# Antibody Fv variants against a Streptococcus DUF1934 domain-containing protein

The target is a DUF1934 domain-containing protein from Streptococcus.

Target sequence: MKIIIDNKIMMDQDIDMVHEEAHGEYKEKGDFSYLIYTNSEKERVILKFNASELTVTRFSKPQSIMKFEKDTFAPAQIPSPVGLQRLVTKTTQFALNQGDQELILHYQLLSHPEAEEALADYQMRLRWEA

Starting Fv, with each chain numbered sequentially: VH: QVQLQESGPGLVKPSETLSLTCTVSGFSIKIGHSHWVRQAPGKGLEWLGVINFMGDHNYNTPFTSRLTISVDTSKNQFSLKLSSVTAADTAVYYCARQFFNDLLHWGQGTLVTVSS VL: EIVLTQSPDFQSVTPKEKVTITCRASQSVYPILHWYQQKPDQSPKLLIKHATKLASGIPSRFSGSGSGTDFTLTINSLEAEDAATYYCQQSYSDPWTFGQGTKLEIK

Predicted starting complex, target first:
Amino acid sequence: MKIIIDNKIMMDQDIDMVHEEAHGEYKEKGDFSYLIYTNSEKERVILKFNASELTVTRFSKPQSIMKFEKDTFAPAQIPSPVGLQRLVTKTTQFALNQGDQELILHYQLLSHPEAEEALADYQMRLRWEA
Amino acid sequence: QVQLQESGPGLVKPSETLSLTCTVSGFSIKIGHSHWVRQAPGKGLEWLGVINFMGDHNYNTPFTSRLTISVDTSKNQFSLKLSSVTAADTAVYYCARQFFNDLLHWGQGTLVTVSS
Amino acid sequence: EIVLTQSPDFQSVTPKEKVTITCRASQSVYPILHWYQQKPDQSPKLLIKHATKLASGIPSRFSGSGSGTDFTLTINSLEAEDAATYYCQQSYSDPWTFGQGTKLEIK
């Protein structure tokens, strides 16, 4: 299973484009789909998702967990040079096309739900293919 | 356009406290992480420490007893204090801003000389 | 603490030559290794991020490669303006560390 992640990352006026390819597993259990792979940093990553939510668990030290819920806020815990940061995602587009094996995720990363400015904006496209 | 500018005294007496401020424009210091790096004359780069906008910080081990990094989000500034300085602390001091996990934006640097 | 050892410390180079600078880490940091260029009396400038990715606005004659503990910065067809000191830097683990630097001068 080939996993392809394209991510446009915007911090104020700075933009970065990240393309990542990995090989991993695809599983379904209950109402959820799972993609399991090792990233370029040699960390295990688990993507757990359905039509309305995504949880990204990255087995870093400490572990990173980012949650995304369609059209709303969700918690995120991200490693940083000052330790684990507890942040919030605000999802602005969440579109799963199971037939095309594609998830479109647009979100903002916030310090808290009512922050006046986002820490970053993300436009991510996840695909998987045999 | 992101700009970082170091400011503070260029001459500090031994045993006193070195104090510098980094003023950031074109970018909010609430985004990402703020770093201090120094370079002694003719030497390489030395990472001093990092702070986020909430005041969480991490200092390089040799400096933990002498270094204080602080942040003032209302002025879009972060600062460095290094106590009990000696001639070994003579260096160009850079402020830098983290973009993901690299240091993309750097100040121009300011030389601080420790001399009697 | 992760020690980064660069080689060579100093190299006198001729324009249009291919130049290779190496960085060896005391433990694996792949791919969280970056390269900076510092010209005399200037601040460092990011050249390569994540071992291989060219930073925005950097000429294509610069490239990076590496795996595990061994990393390489390559300058294809050196230009006179590339005379500078080059540093590798890891942000894989706390504390962040730099290599000792490699100074390139024009013959």

All structures and binding effects described here are computed predictions, not measurements.

## Design 1: heavy G26D + N58S

The starting Fv is the first reference. Its heavy G26, in CDR-H1, grazes target D12, and heavy N58, in CDR-H2, hydrogen-bonds to the backbone of target P81. Relative to the reference, G26D + N58S makes the predicted interaction far weaker.

No reliable pose emerges, and both edits are dropped. Aspartate may repel target D12, or serine may be too short for the hydrogen bond, but the effects cannot be separated.

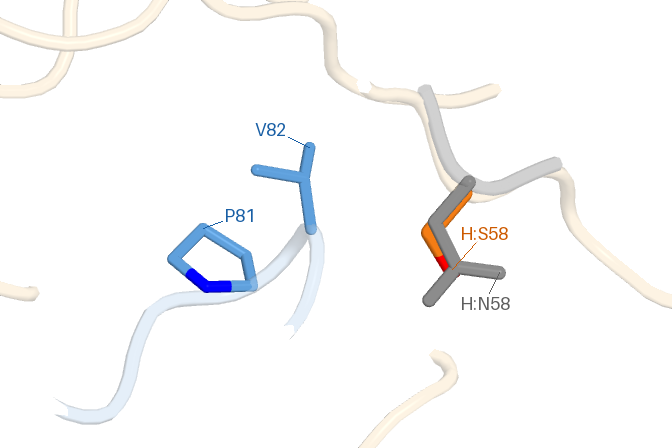
Heavy N58S, laid onto the reference pose near target P81 and V82, with the old side chain gray, the new one orange and target residues blue. Dashes in these pictures mark polar contacts in a single prediction; the discussion ignores those that don't recur across predictions.

## Design 2: heavy F27L

Heavy F27, in CDR-H1, rests against target M11 and D12. Carrying F27L, the binder is predicted to bind worse than the reference.

The new pose is too uncertain to assign contacts. The aromatic ring may provide packing or loop support that leucine cannot, and phenylalanine stays.

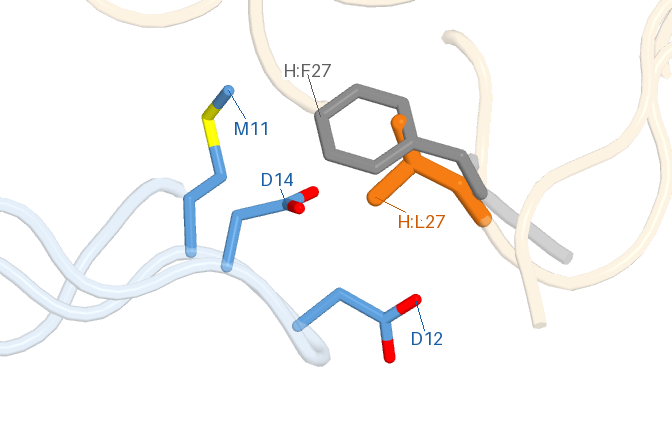
Heavy F27L beside target M11, D12 and D14.

## Design 3: heavy H33Y

Heavy H33, in CDR-H1, contacts target P81 and V82 and hydrogen-bonds to target Q85. With the change to tyrosine, the computed outcome for binding is essentially no change.

Tyrosine lies against target S80, P81 and Q85 and keeps a hydrogen bond to Q85. One polar ring seems to stand in for another, and the reference keeps histidine.

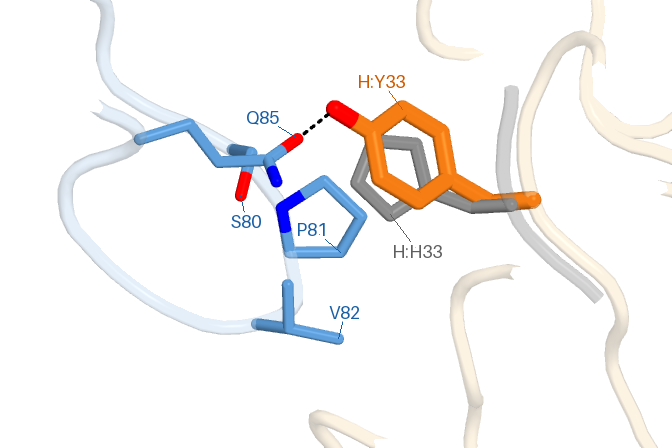
Heavy H33Y with target S80, P81, V82 and Q85.

## Design 4: heavy N52V + F99W

Heavy N52, in CDR-H2, touches target V82, while heavy F99, in CDR-H3, lies across target M11, D14 and D16. Note on N52V + F99W: predicted binding goes down sharply.

The complex cannot be placed with confidence, and neither edit is kept. Tryptophan may be too bulky against the target's strands, or valine may remove polar support from CDR-H2.

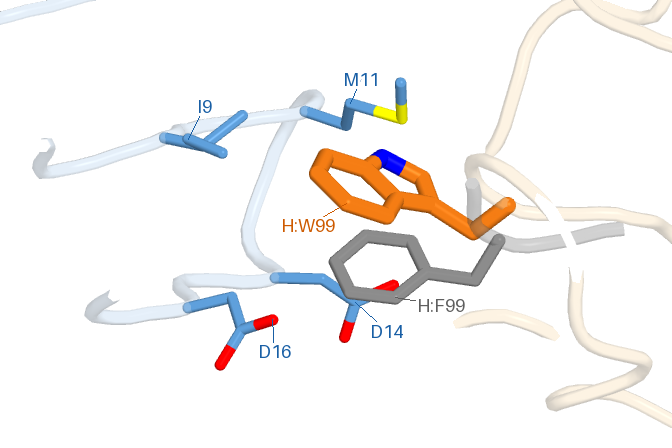
Heavy F99W, laid onto the reference pose near target I9, M11, D14 and D16.

## Design 5: heavy H33N

Asparagine replaces the heavy H33 ring that meets target P81, V82 and Q85. Relative to the reference, H33N makes the modelled interaction much weaker.

There is no dependable pose, and the edit is dropped. Since tyrosine is tolerated, the position probably needs a ring's size and flat surface more than polarity alone.

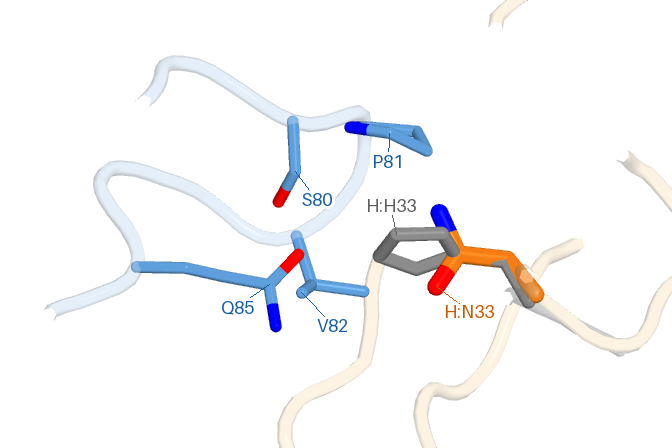
Heavy H33N, laid onto the reference pose near target S80, P81, V82 and Q85.

## Design 6: heavy I51L

Heavy I51, in CDR-H2, makes only glancing contact with target V82. Carrying I51L, the binder is expected to bind far worse than the reference.

No trustworthy pose results, and so slight a contact does not explain the loss. Isoleucine, which stays, may help shape the loop through its branching near the backbone.

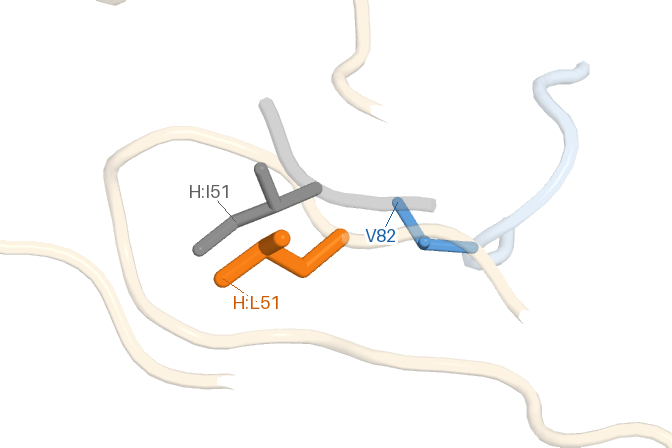
Heavy I51L near target V82.

## Design 7: heavy I31S

Heavy I31, in CDR-H1, sits against target M11 and L119. It is changed to serine, and the predicted outcome for binding is an improvement.

Serine hydrogen-bonds to target D12. Elsewhere, heavy F53 gains contact with target L119, and heavy R97 forms a salt bridge with target D12. A small polar side chain likely suits this acidic loop and lets neighbors settle closer. This design becomes the reference.

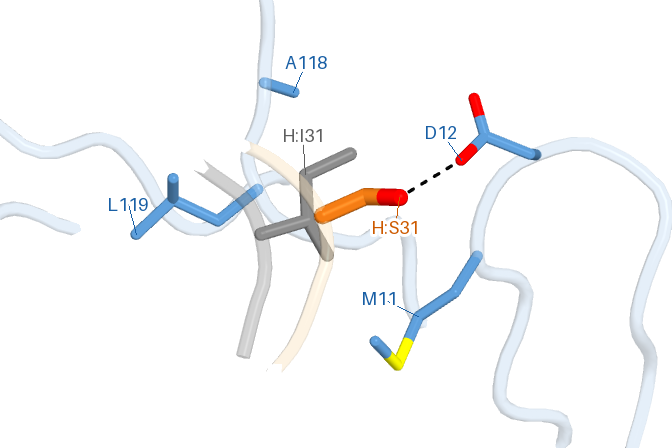
Heavy I31S with target M11, D12, A118 and L119.

## Design 8: heavy F100V

Heavy F100, in CDR-H3, leans on target I9. Note on F100V: computed binding goes up.

Valine still touches target I9, so the contacts offer no clear explanation. A compact hydrophobic group may fit against the strand with less strain. The edit joins the reference.

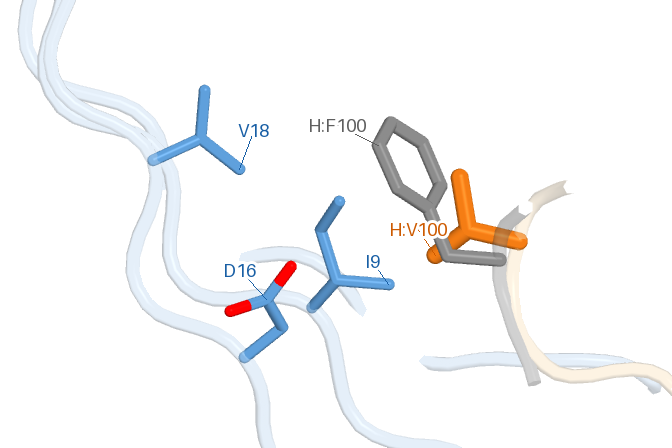
Heavy F100V beside target I9, D16 and V18.

## Design 9: heavy D102Y + light I32K

Heavy D102, in CDR-H3, has no consistent target contact, and light I32, in CDR-L1, touches target E41. Relative to the reference, the pair of edits makes the predicted interaction stronger.

Heavy Y102 hydrogen-bonds to target D16, and light K32 adds a salt bridge to its contact with target E41. Heavy S31 and R97 now reach target M11 and heavy F99 reaches target I9, while light P31 loses target S40. Removing a negative charge and adding a positive one plausibly suits this acidic surface, though neither edit is tested alone. Both enter the reference.

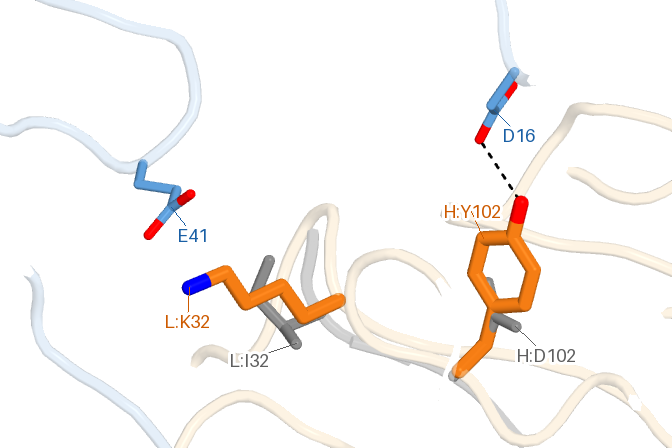
Light I32K and heavy D102Y with target D16 and E41.

## Design 10: heavy V50I

Heavy V50, in CDR-H2, nestles against target P81 and V82. Carrying V50I, the binder is modelled as binding worse than the reference.

Isoleucine keeps both contacts, but heavy H33 loses target P81. The extra carbon probably crowds a snug site, so valine stays.

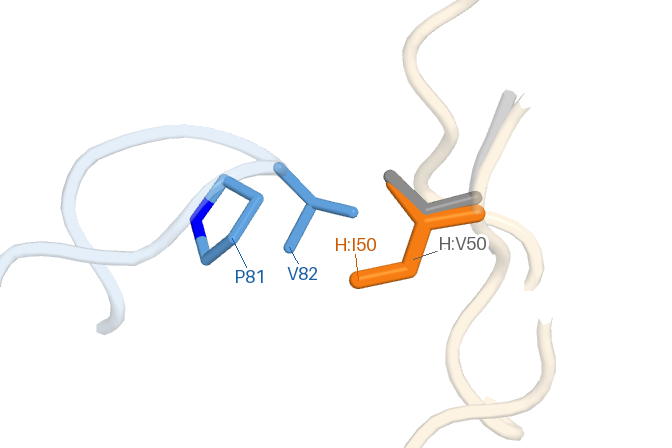
Heavy V50I next to target P81 and V82.

## Design 11: light P31N + D94Y

Light P31, in CDR-L1, contacts target E41, and light D94, in CDR-L3, contacts target P81. With both changed, the predicted outcome for binding is a decline.

Light N31 makes no lasting contact, while light Y94 still touches target P81. Packing against target E41 is gained by light Y30 but lost by light K32. Heavy V50 also loses target V82, and light W96 loses target P81. Removing proline may loosen CDR-L1, or tyrosine's bulk may displace the target loop. Neither edit is kept.

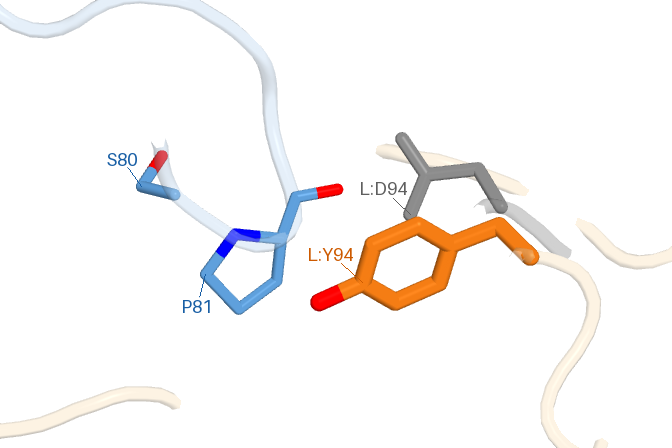
Light D94Y near target S80 and P81.

## Design 12: light K32R + D94V

Light K32 forms a salt bridge with target E41, and light D94 lies against target P81. Note on K32R + D94V: predicted binding goes up.

Arginine keeps the salt bridge, although it sits near the like charge of target R58. Valine keeps the contact with target P81, whose nonpolar ring may suit it better than aspartate. The contacts do not show which edit is responsible, and both pass into the reference.

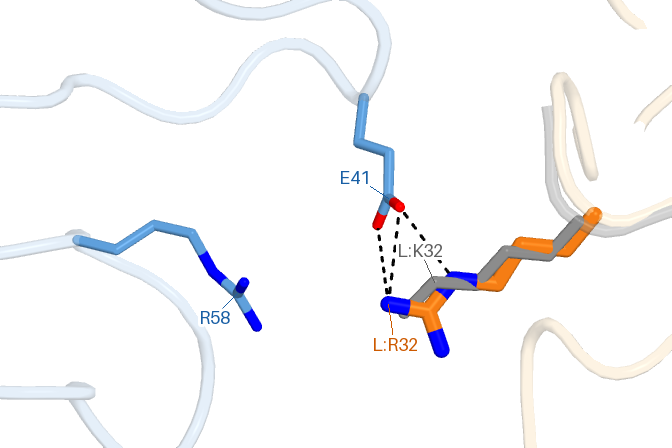
Light K32R with target E41 and R58.

## Design 13: heavy Q98K

Heavy Q98, in CDR-H3, only brushes target M11 and P81. Relative to the reference, Q98K makes the computed interaction neither clearly stronger nor weaker.

Lysine settles against target P81 while heavy H33 loses that contact, perhaps an even trade. Glutamine stays.

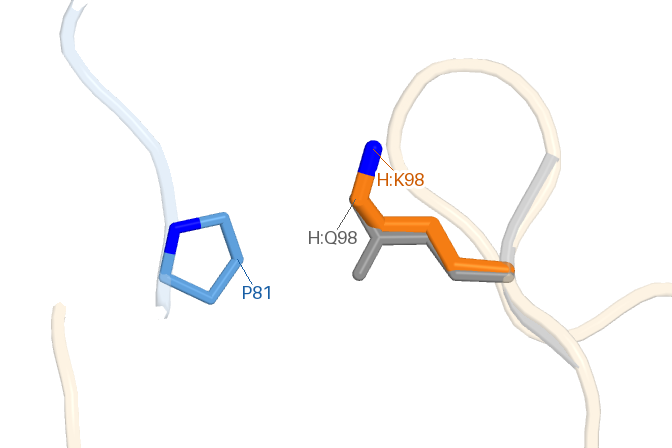
Heavy Q98K beside target P81.

## Design 14: heavy H33F + light R32K

Heavy H33 touches target P81 and V82 and hydrogen-bonds to target Q85, while light R32 pairs with target E41. Carrying both edits, the binder is predicted to bind much like the reference.

Phenylalanine covers target S80, P81, V82 and Q85 without the hydrogen bond. Lysine keeps the salt bridge and is likewise close to target R58. Light Y30 gains contact with target S40, and light K49 with target D16. A ring at heavy 33 and a positive charge at light 32 may suffice, although opposing effects could cancel. The reference is unchanged.

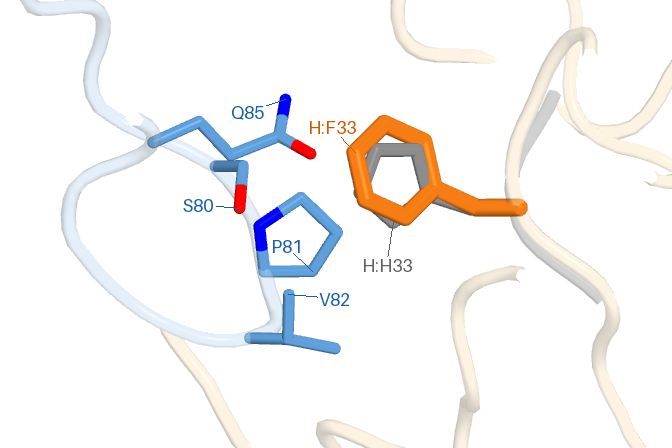
Heavy H33F with target S80, P81, V82 and Q85.

## Overall result

Design 12 is the best of the series, carrying heavy I31S + F100V + D102Y and light I32R + D94V. It is predicted to bind far better than the starting Fv, with a confidently modelled interface.

Final Fv: VH: QVQLQESGPGLVKPSETLSLTCTVSGFSIKSGHSHWVRQAPGKGLEWLGVINFMGDHNYNTPFTSRLTISVDTSKNQFSLKLSSVTAADTAVYYCARQFVNYLLHWGQGTLVTVSS VL: EIVLTQSPDFQSVTPKEKVTITCRASQSVYPRLHWYQQKPDQSPKLLIKHATKLASGIPSRFSGSGSGTDFTLTINSLEAEDAATYYCQQSYSVPWTFGQGTKLEIK

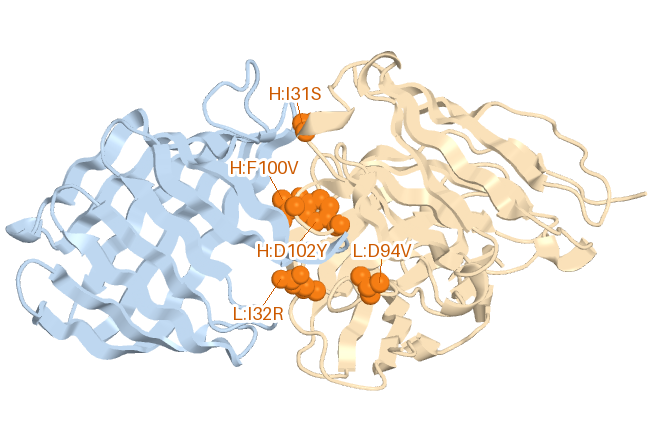
The whole final complex, with the target pale blue, the binder pale orange and side chains that differ from the start as orange spheres.

## What this target wants from a binder

Around target P81 and V82, the predictions favor close packing without crowding: a ring at heavy 33 and valine at heavy 50, alongside light V94 and W96. Heavy N58 adds a hydrogen bond to the target backbone. Along the strands bearing target I9 and M11, they favor aromatic heavy F99 beside a compact hydrophobic residue at heavy 100.

For the target's acidic residues, they favor hydrogen-bond donors and positive charges. Small, polar heavy S31 meets target D12, heavy R97 bridges target D12 and D14, and heavy H105 bonds to target D14. Heavy Y102 and light K49 engage target D16, and arginine or lysine at light 32 pairs with target E41.

The predictions argue against heavy F27L, H33N, V50I and I51L, conservative as several look. Heavy G26D + N58S, heavy N52V + F99W and light P31N + D94Y are disfavored as pairs, with the individual effects unresolved.